# Side-chain changes in a minibinder against thymidylate kinase

The binder covers a highly charged surface of thymidylate kinase from Bacillales, where helices, strands and loops present lysines and arginines interspersed with acidic residues and a few hydrophobic side chains.

Target sequence: MSYSKGLFVTLEGGEGSGKTTLALKMKETLEKEGFEVVLTREPGGVKVAEDIRGVIMSGEMDATTQAFLFAAARREHLVKKVIPALERGAIVICDRFVHSSLVYQGVVGGLGVKKVFAINEQAIDGKMPDLTLYMDIKPEDGLSRIQADAGREVNHFDQKPLSYHEKIREGYQLIPTFYPEHPYVTIDASQAPNTVYQDAMKVMADLIKKELAS

Starting sequence of the 65-residue minibinder: MTKEERVKLDVEDPDLELLGLGTDEESEKSAKVIFEMYFGDEFIEEGVFESFEDFLELFEEELEK

Backbone model:
């Protein structure tokens, strides 16, 4: 049998790409169709991983230390939440996964994609997504969305320059070519939310049909 | 980390974009999504939050500033 019991779907993209909004709409639709859906995120999703998230967010650190902390959070999250959900046949929709580390630590952080993947091999133990949806948007448009949604003054806490976000986008466009064995689909996140949702659900429906065809 | 610090860390997370944070009716929907994604029943079972309503009060308080 070549198919998993559940479906592991990940959402990737820069800030302001609409991943969480899309994840919620997908969950609602799939639940109406009778699926169990587990909506989760990384780093976090379980208590130990949320505590590791607190350490990651506490300040600057060596890039390799950061890569290990993300991988550790990822391992705990997989073992305690994602894998058990998949084993009972759920669809897991996870906001960020290993590709985030390849981009943020590997490309932008300068460690190198292959090195960061090697660190993460111990964490994921062969568990890769059945589908990754990459939410592509120009960084300036994504950041504008965040400011408008906040509804209040966004002051000068530690914000990254536009060039940082541009490098993130370039990284996301490059990374899937390293690992072509799982589906990686680009969604144009600059479209109206309903169009983004429809594009994502078309890809999701095709995945579900494929897994149901024995 | 205190439960107040956990809520603050997540309310300030830019990945929560486009959830309509800060509206009365949308705030509870957003809080439920956040709770399910980030914490779940484990956090109640381990006593970090007493209930979802405990989390919701902190979440709404943090959104006000």
């Amino acid at each position: 049998m070549s198919y998993s019991k559940g479906l592991f779907v990940t959402l990737e993209g820069g800030e302001g790409s609409g991943k969480t909004t899309l994840a919620l709409k997908m969950k609602e639709t799939l639940e109406k169709e009778g699926f169990e859906v587990v909506l989760t995120r990384e780093p976090g999703g379980v208590k130990v991983a949320e505590d590791i998230r607190g350490v990651i967010m506490s300040g600057e650190m060596d890039a390799t230390t950061q890569a290990f902390l993300f991988a550790a959070a990822r391992r705990e999250h997989l073992v305690k939440k994602v894998i058990p959900a998949l084993e009972r046949g759920a669809i897991v929709i996870c906001d960020r996964f290993v590709h985030s580390s390849l981009v943020y630590q590997g490309v932008v952080g300068g460690l190198g994609v292959k090195k960061v993947f090697a660190i993460n091999e111990q964490a994921i133990d062969g568990k890769m997504p059945d589908l990754t949806l990459y939410m592509d948007i120009k960084p300036e448009d994504g950041l504008s969305r965040i400011q408008a949604d906040a509804g209040r003054e966004v002051n000068h806490f530690d914000q990254k320059p536009l060039s940082y976000h541009e490098k993130i986008r370039e990284g996301y466009q490059l990374i899937p070519t390293f690992y072509p064995e799982h589906p990686y689909v680009t969604i144009d996140a600059s479209q109206a939310p309903n169009t983004v949702y429809q594009d994502a659900m078309k890809v999701m429906a095709d995945l579900i049909k494929k897994e149901l065809a024995s | 980390m205190t439960k107040e610090e956990r809520v603050k860390l997540d309310v300030e997370d830019p990945d929560l974009e486009l959830l309509g944070l800060g509206t009365d009716e949308e705030s509870e929907k957003s809080a439920k999504v956040i709770f399910e994604m980030y914490f779940g029943d484990e956090f109640i079972e381990e006593g970090v939050f007493e209930s979802f309503e405990d989390f919701l009060e902190l979440f709404e308080e943090e959104l006000e500033k």

At the outset, the binder's first helix lies along target Asp51, Arg53 and Met57, and the following loop reaches target Lys19, Thr20, Thr21 and Asp149. Its second helix crosses target Leu24 and the strand from Leu39 to Arg41, while its third rests against target Lys47.

All structures are modelled, and every statement about binding is a prediction from a computed assessment of the interface, not a measurement. Each variant is made from the running best, initially the starting design, and compared with it. Mutations are carried forward only when the variant comes out ahead.

## Glu36→Gln

Glu36→Gln, in the binder's second helix, comes out behind in the prediction. Glu36 hydrogen-bonds to target Lys81 through its backbone, which glutamine could also do, yet the variant cannot be placed reliably on the target. The negative charge may matter on this basic stretch of surface.

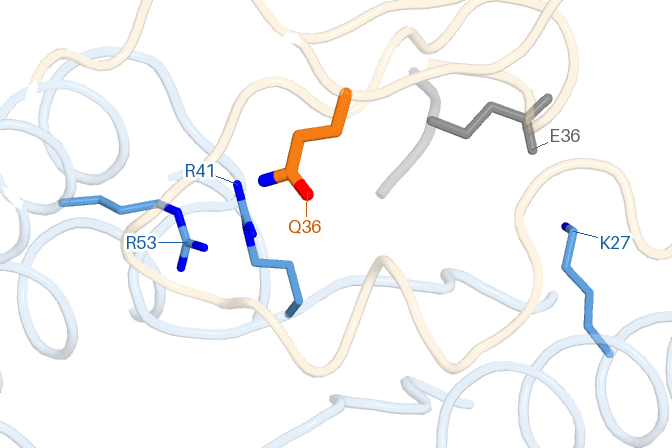
Glu36→Gln laid onto the earlier pose, with the old side chain gray, the new one orange, and target Lys27, Arg41 and Arg53 blue. Each close-up shows one of several predicted models, with close polar atoms joined by dashes; some don't hold up in repeat predictions, and the text doesn't count them.

## Glu17→Lys and Glu36→Arg

Together, Glu17→Lys and Glu36→Arg underperform in silico. Binder Glu17, in the loop, only grazes the region around target Lys19. Both mutations put positive charge near target lysines, which could explain why no convincing binding mode emerges, but their effects cannot be separated.

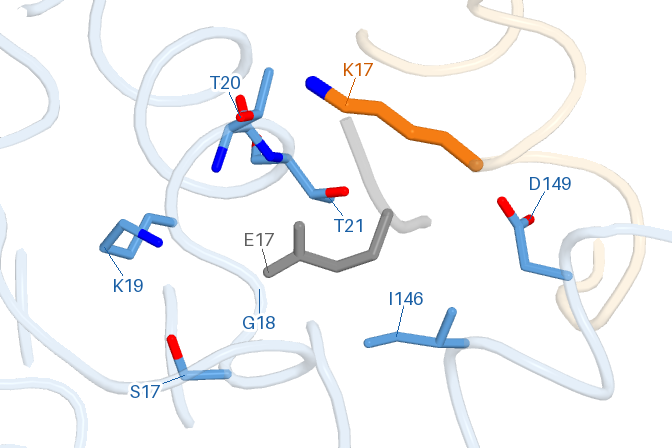
Glu17→Lys overlaid on the earlier pose, near target Lys19, Thr21 and Asp149.

## Asp15→Asn and Val48→Ile

Combining Asp15→Asn with Val48→Ile is predicted to weaken binding. Of these loop residues, Asp15 forms salt bridges with target Lys19 and Arg96, and Val48 leans on target Lys47. The variant's placement is uncertain. Neutral asparagine cannot keep the salt bridges, a plausible cause, though the bulkier isoleucine may contribute.

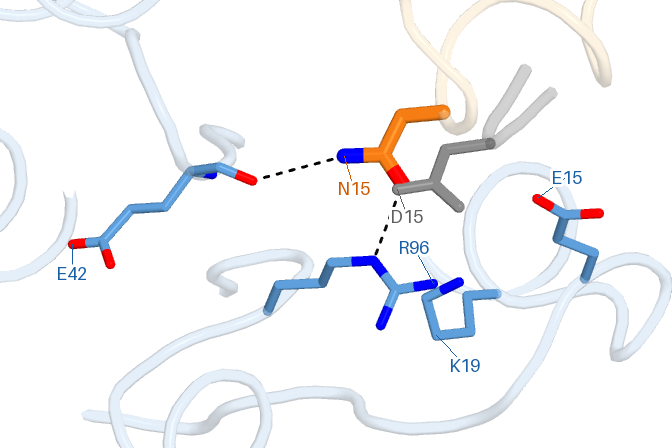
Asp15→Asn among target Glu15, Lys19, Glu42 and Arg96.

## Glu17→Phe

Glu17→Phe is inferior by the score. An aromatic ring replaces a carboxylate at the edge of target Gly18, Lys19 and Thr21, and the model finds no dependable pose. This polar site may suit the ring poorly.

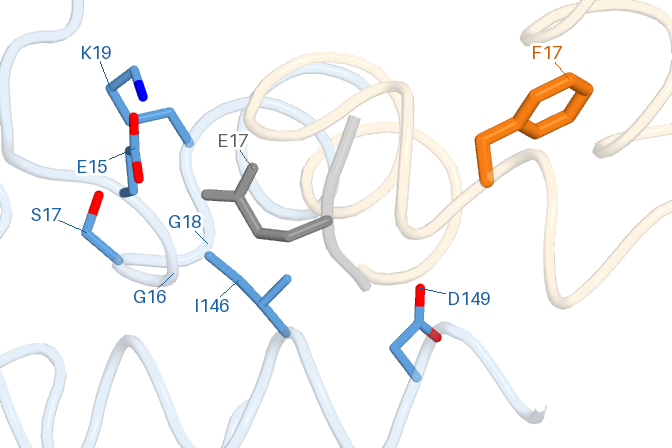
Glu17→Phe superimposed on the earlier pose, beside target Gly18, Lys19 and Ile146.

## Tyr38→Phe and Phe43→Tyr

The paired mutations Tyr38→Phe and Phe43→Tyr fall behind in the prediction. Binder Tyr38, in the second helix, lies against target Arg41, while binder Phe43, in the third, covers target Val46, Lys47 and Glu50. One ring loses a hydroxyl and the other gains one. With the complex unresolved, neither change can be singled out.

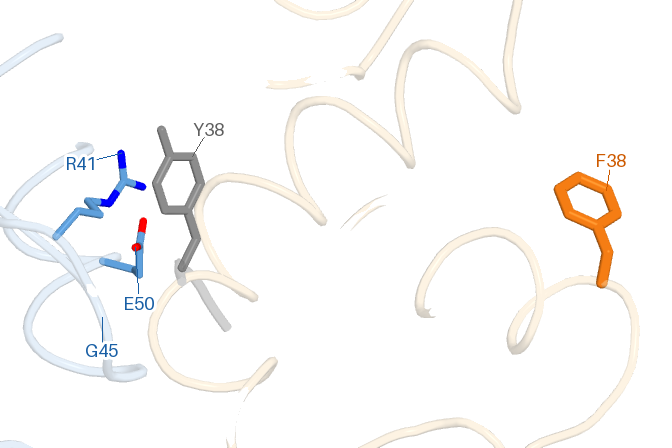
Tyr38→Phe laid onto the earlier pose, with target Arg41, Gly45 and Glu50.

## Glu17→Ser and Glu36→Gly

The variant carrying Glu17→Ser and Glu36→Gly underperforms in silico and has no trustworthy pose. It removes negative charge near target Lys19 and Lys81, and glycine may also loosen the binder's second helix.

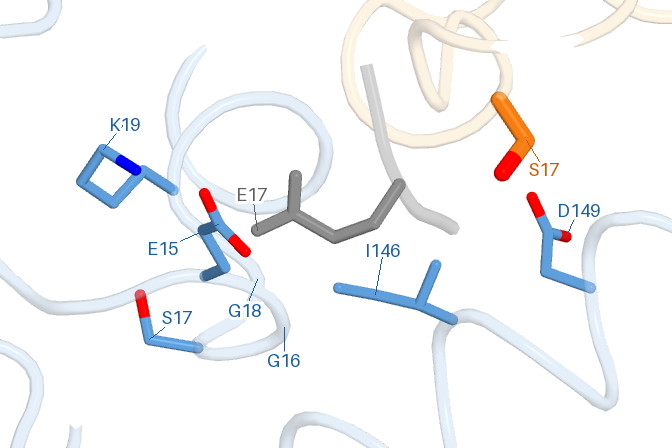
Glu17→Ser overlaid on the earlier pose, near target Gly18, Lys19 and Asp149.

## Met1→Pro

At the binder's N-terminus, Met1→Pro is predicted to weaken binding. Methionine rests on target Gly54, which proline's short ring might not reach. That small contact hardly explains why the whole binder's position becomes uncertain.

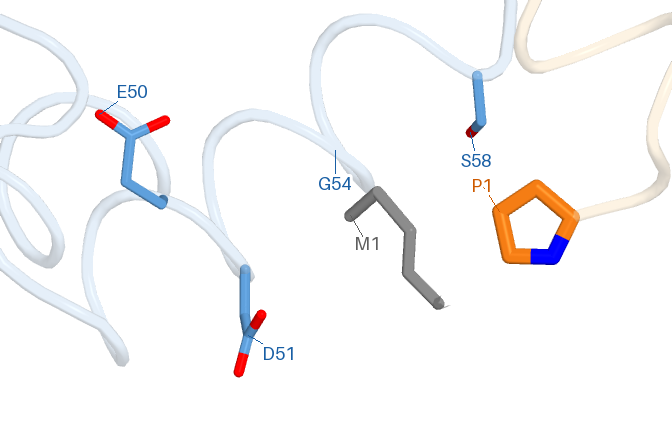
Met1→Pro superimposed on the earlier pose, with target Asp51, Gly54 and Ser58.

## Leu18→Thr

Leu18→Thr comes out behind in the prediction. This loop leucine lies against target Arg145 and Asp149, and its backbone hydrogen-bonds to target Thr21 and Asp149. Shorter, β-branched threonine may sacrifice packing or reshape the loop, although there is no reliable structure to confirm either.

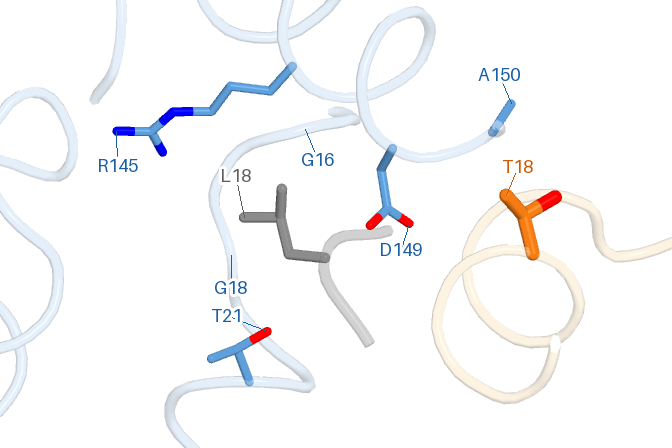
Leu18→Thr laid onto the earlier pose, beside target Thr21, Arg145 and Asp149.

## Leu18→Asn

Leu18→Asn is also inferior by the score, again without a settled pose. Asparagine branches like leucine but is polar, suggesting that nonpolar contact with target Arg145 and Asp149 helps to seat the loop.

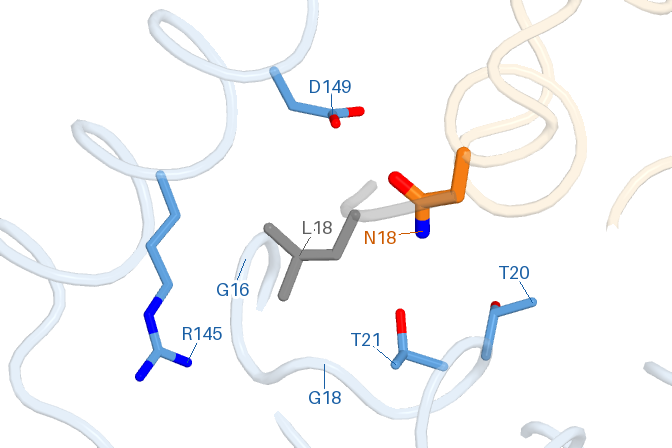
Leu18→Asn overlaid on the earlier pose, with target Thr21, Arg145 and Asp149.

## Glu17→Asp

The conservative mutation Glu17→Asp underperforms in silico, and the binding mode is left in doubt. Aspartate keeps the charge but is a methylene shorter. Reach may therefore matter, though the glutamate's faint contacts around target Lys19 do not establish why.

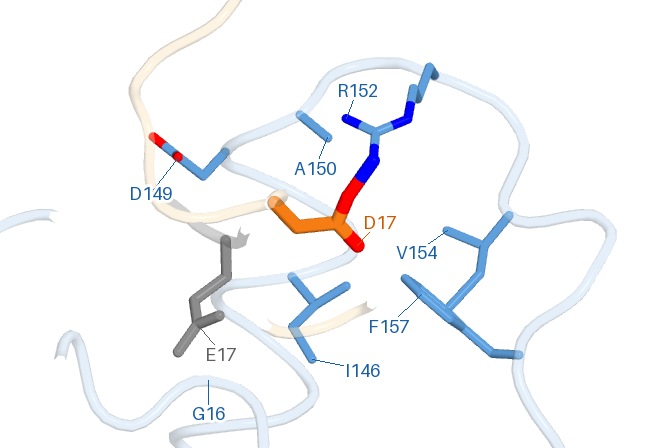
Glu17→Asp near target Gly16, Ile146, Asp149 and Arg152.

## Glu46→Tyr

In the binder's third helix, Glu46→Tyr is predicted to weaken binding. The glutamate lies against target Lys47, so tyrosine may forfeit a useful electrostatic attraction. The model cannot position this variant with confidence, and the starting design remains the running best.

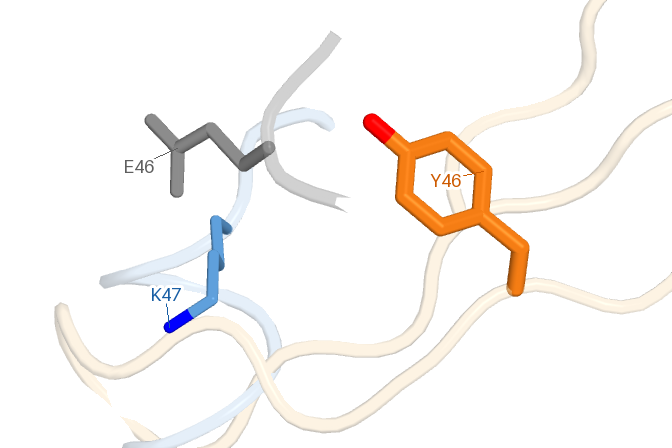
Glu46→Tyr superimposed on the earlier pose, beside target Lys47.

## Arg6→Tyr

Arg6→Tyr comes out far ahead in the prediction and becomes the running best. In the first helix, arginine forms a salt bridge with target Asp51 but sits close to the positive charge of target Lys47. Tyrosine instead hydrogen-bonds to Asp51 and lies against both it and target Glu50. The gain probably reflects relief of repulsion together with added packing.

Farther away, binder Glu17 acquires a hydrogen bond to the backbone of target Lys19, and the backbones of binder Tyr38 and target Gly45 become hydrogen-bonded, suggesting a better-seated binder overall.

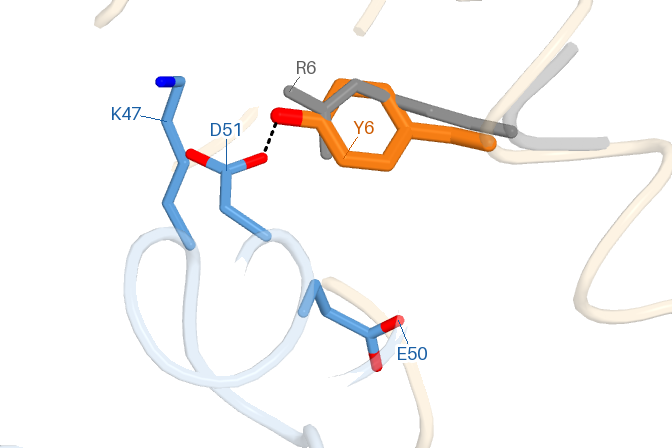
Arg6→Tyr with target Lys47, Glu50 and Asp51.

## Leu18→Tyr and Val33→Leu

Against the new running best, Leu18→Tyr with Val33→Leu is inferior by the score. Binder residue 18 keeps its backbone bond to target Asp149 but trades contact with target Ala150 for Gly16 and Arg145. In the second helix, Leu33 reaches target Lys27 as well as Leu24. Binder Glu17, however, loses its hydrogen bonds to the backbone of target Gly18 and Lys19, which may outweigh the extra packing.

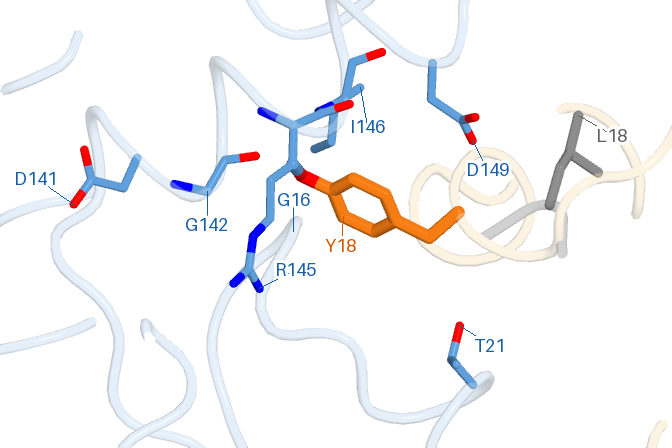
Leu18→Tyr among target Gly16, Arg145 and Asp149.

## Met37→Gln and Phe43→Asp

Met37→Gln with Phe43→Asp underperforms by a large margin in silico. Binder Met37 nestles against target Leu39, Thr40, Arg41 and Asp95, and binder Phe43 against target Val46, Lys47 and Glu50. Making both polar leaves no credible pose. Lost hydrophobic packing is the likely cause, perhaps compounded by an aspartate near target Glu50, but each mutation's share is unknown.

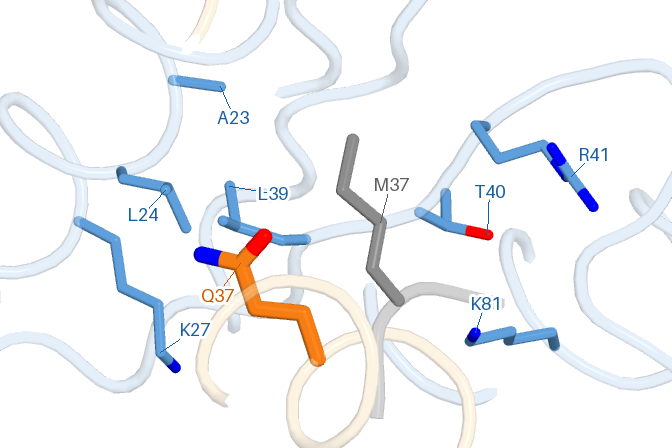
Met37→Gln laid onto the earlier pose, with target Leu39, Thr40, Arg41 and Lys81.

## Leu9→Tyr and Asp10→Tyr

The adjacent first-helix mutations Leu9→Tyr and Asp10→Tyr come out behind in the prediction. Tyr9 retains leucine's contact with target Met57, adding contact with target Gly54 and a backbone hydrogen bond to target Arg53. Tyr10 gives up salt bridges with target Arg41 and Arg53 and only brushes the latter. Binder Lys29 also loses its salt bridge to target Glu28. The bulky rings may shift the binder, but neither is tested alone.

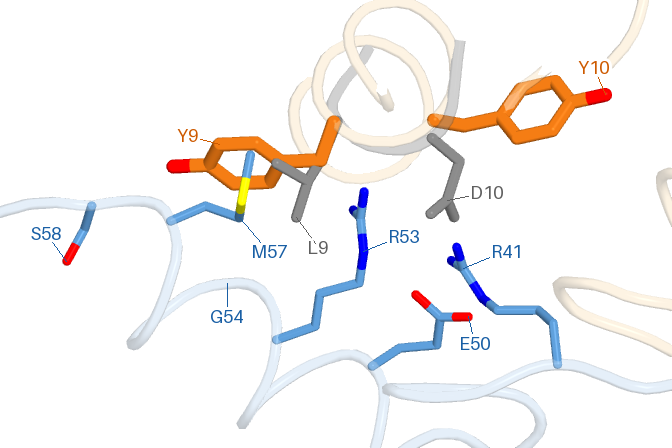
Leu9→Tyr and Asp10→Tyr near target Arg41, Arg53, Gly54 and Met57.

## Asp10→Val

Asp10→Val is predicted to strengthen binding and joins Tyr6 in the running best. Valine scarcely reaches the target and forfeits the salt bridges to target Arg41 and Arg53, while binder Asp13 loses its own to Arg53. In exchange, a negative charge near target Glu50 disappears, binder Met1 settles against target Glu50 and Asp51, and the backbone of binder Leu9 bonds to target Arg53.

Relief of repulsion may help, but the preceding variant removes the same charge and falls behind. Valine's smaller size, or the retention of Leu9, could make the difference.

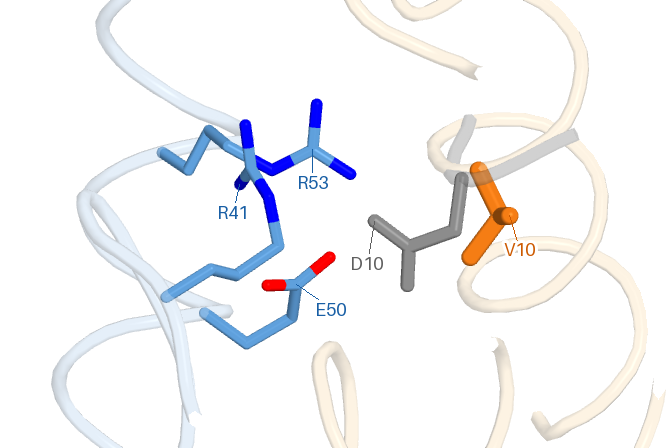
Asp10→Val beside target Arg41, Glu50 and Arg53.

## Glu17→Gly

Glu17→Gly underperforms in silico. In the running best, the glutamate hydrogen-bonds to the backbone of target Lys19, Thr20 and Thr21 and to the Thr21 side chain, whereas glycine merely skims Thr20. Binder Asp13 regains its salt bridge with target Arg53, apparently without making up the loss. A carboxylate long enough to reach these backbone amides seems to be preferred, consistent with every replacement tried here.

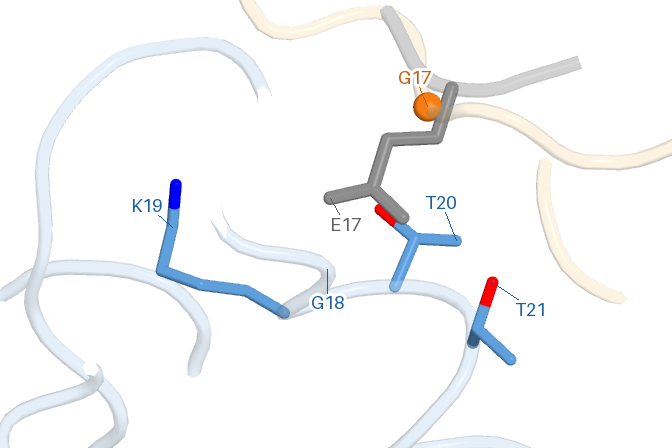
Glu17→Gly with target Gly18, Lys19, Thr20 and Thr21.

## Leu19→Val and Leu21→Lys

The loop mutations Leu19→Val and Leu21→Lys together outperform the running best in silico, and both are kept. Val19 preserves contact with target Thr20 and Thr21 and adds target Leu24. Where Leu21 has no consistent partner, Lys21 forms a salt bridge with target Asp149. Binder Asp13 also recovers its bridge to target Arg53, although binder Met1 and Met37 lose contact with target Glu50 and Thr20, respectively. The new charge pair is a plausible explanation, but either mutation could be responsible.

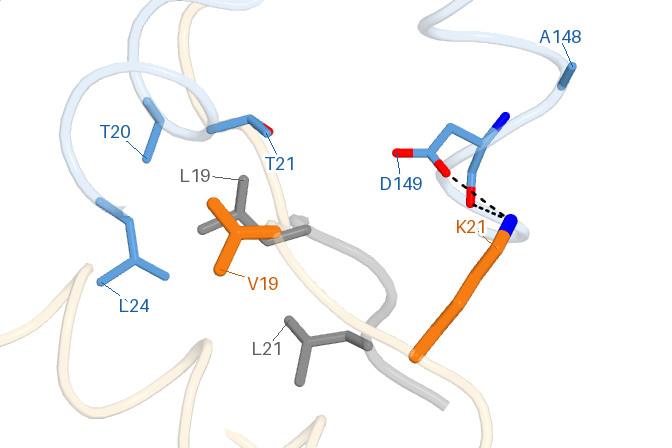
Leu19→Val and Leu21→Lys near target Thr20, Thr21, Leu24 and Asp149.

## The design with Arg6→Tyr, Asp10→Val, Leu19→Val and Leu21→Lys

The best design overall carries these four mutations. It is far superior to the starting design by the score, and its interface is modelled with confidence.

Final sequence: MTKEEYVKLVVEDPDLELVGKGTDEESEKSAKVIFEMYFGDEFIEEGVFESFEDFLELFEEELEK

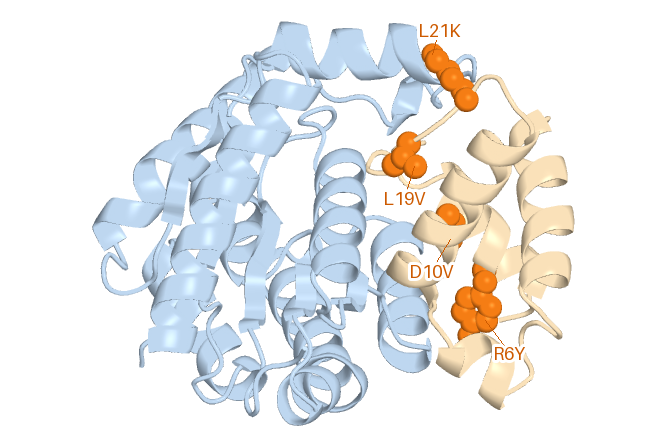
The final complex, with the target pale blue, the binder pale orange and the side chains that differ from the start as orange spheres.

Along the binder's first helix, the predictions favor neutral side chains facing the mixed charges of target Lys47, Glu50, Asp51 and Arg53. A hydrogen-bonding aromatic at position 6 gives the largest gain, and a compact valine suits position 10. Salt bridges here appear dispensable when they also bring like charges together.

In the binder's loop, the favored design places Asp13 and Asp15 against target Lys19, Arg41, Arg53 and Arg96, with a full-length glutamate at 17 reaching the backbone of target Lys19 and Thr20. It keeps leucine at 18 and combines valine at 19 with a lysine at 21 directed toward target Asp149.

In the remaining helices, the predictions favor glutamate at binder position 36, which finally pairs with target Lys27, and at 46. They also favor retaining the packing of binder Met37, Tyr38 and Phe43 across the target surface from Leu39 to Glu50, though these residues are tested only in pairs. The changes to avoid are shortening or neutralizing binder Glu17, removing the charge at 36 and probably 15, putting small polar residues at 18, making 37 and 43 polar together, and placing tyrosines at both 9 and 10.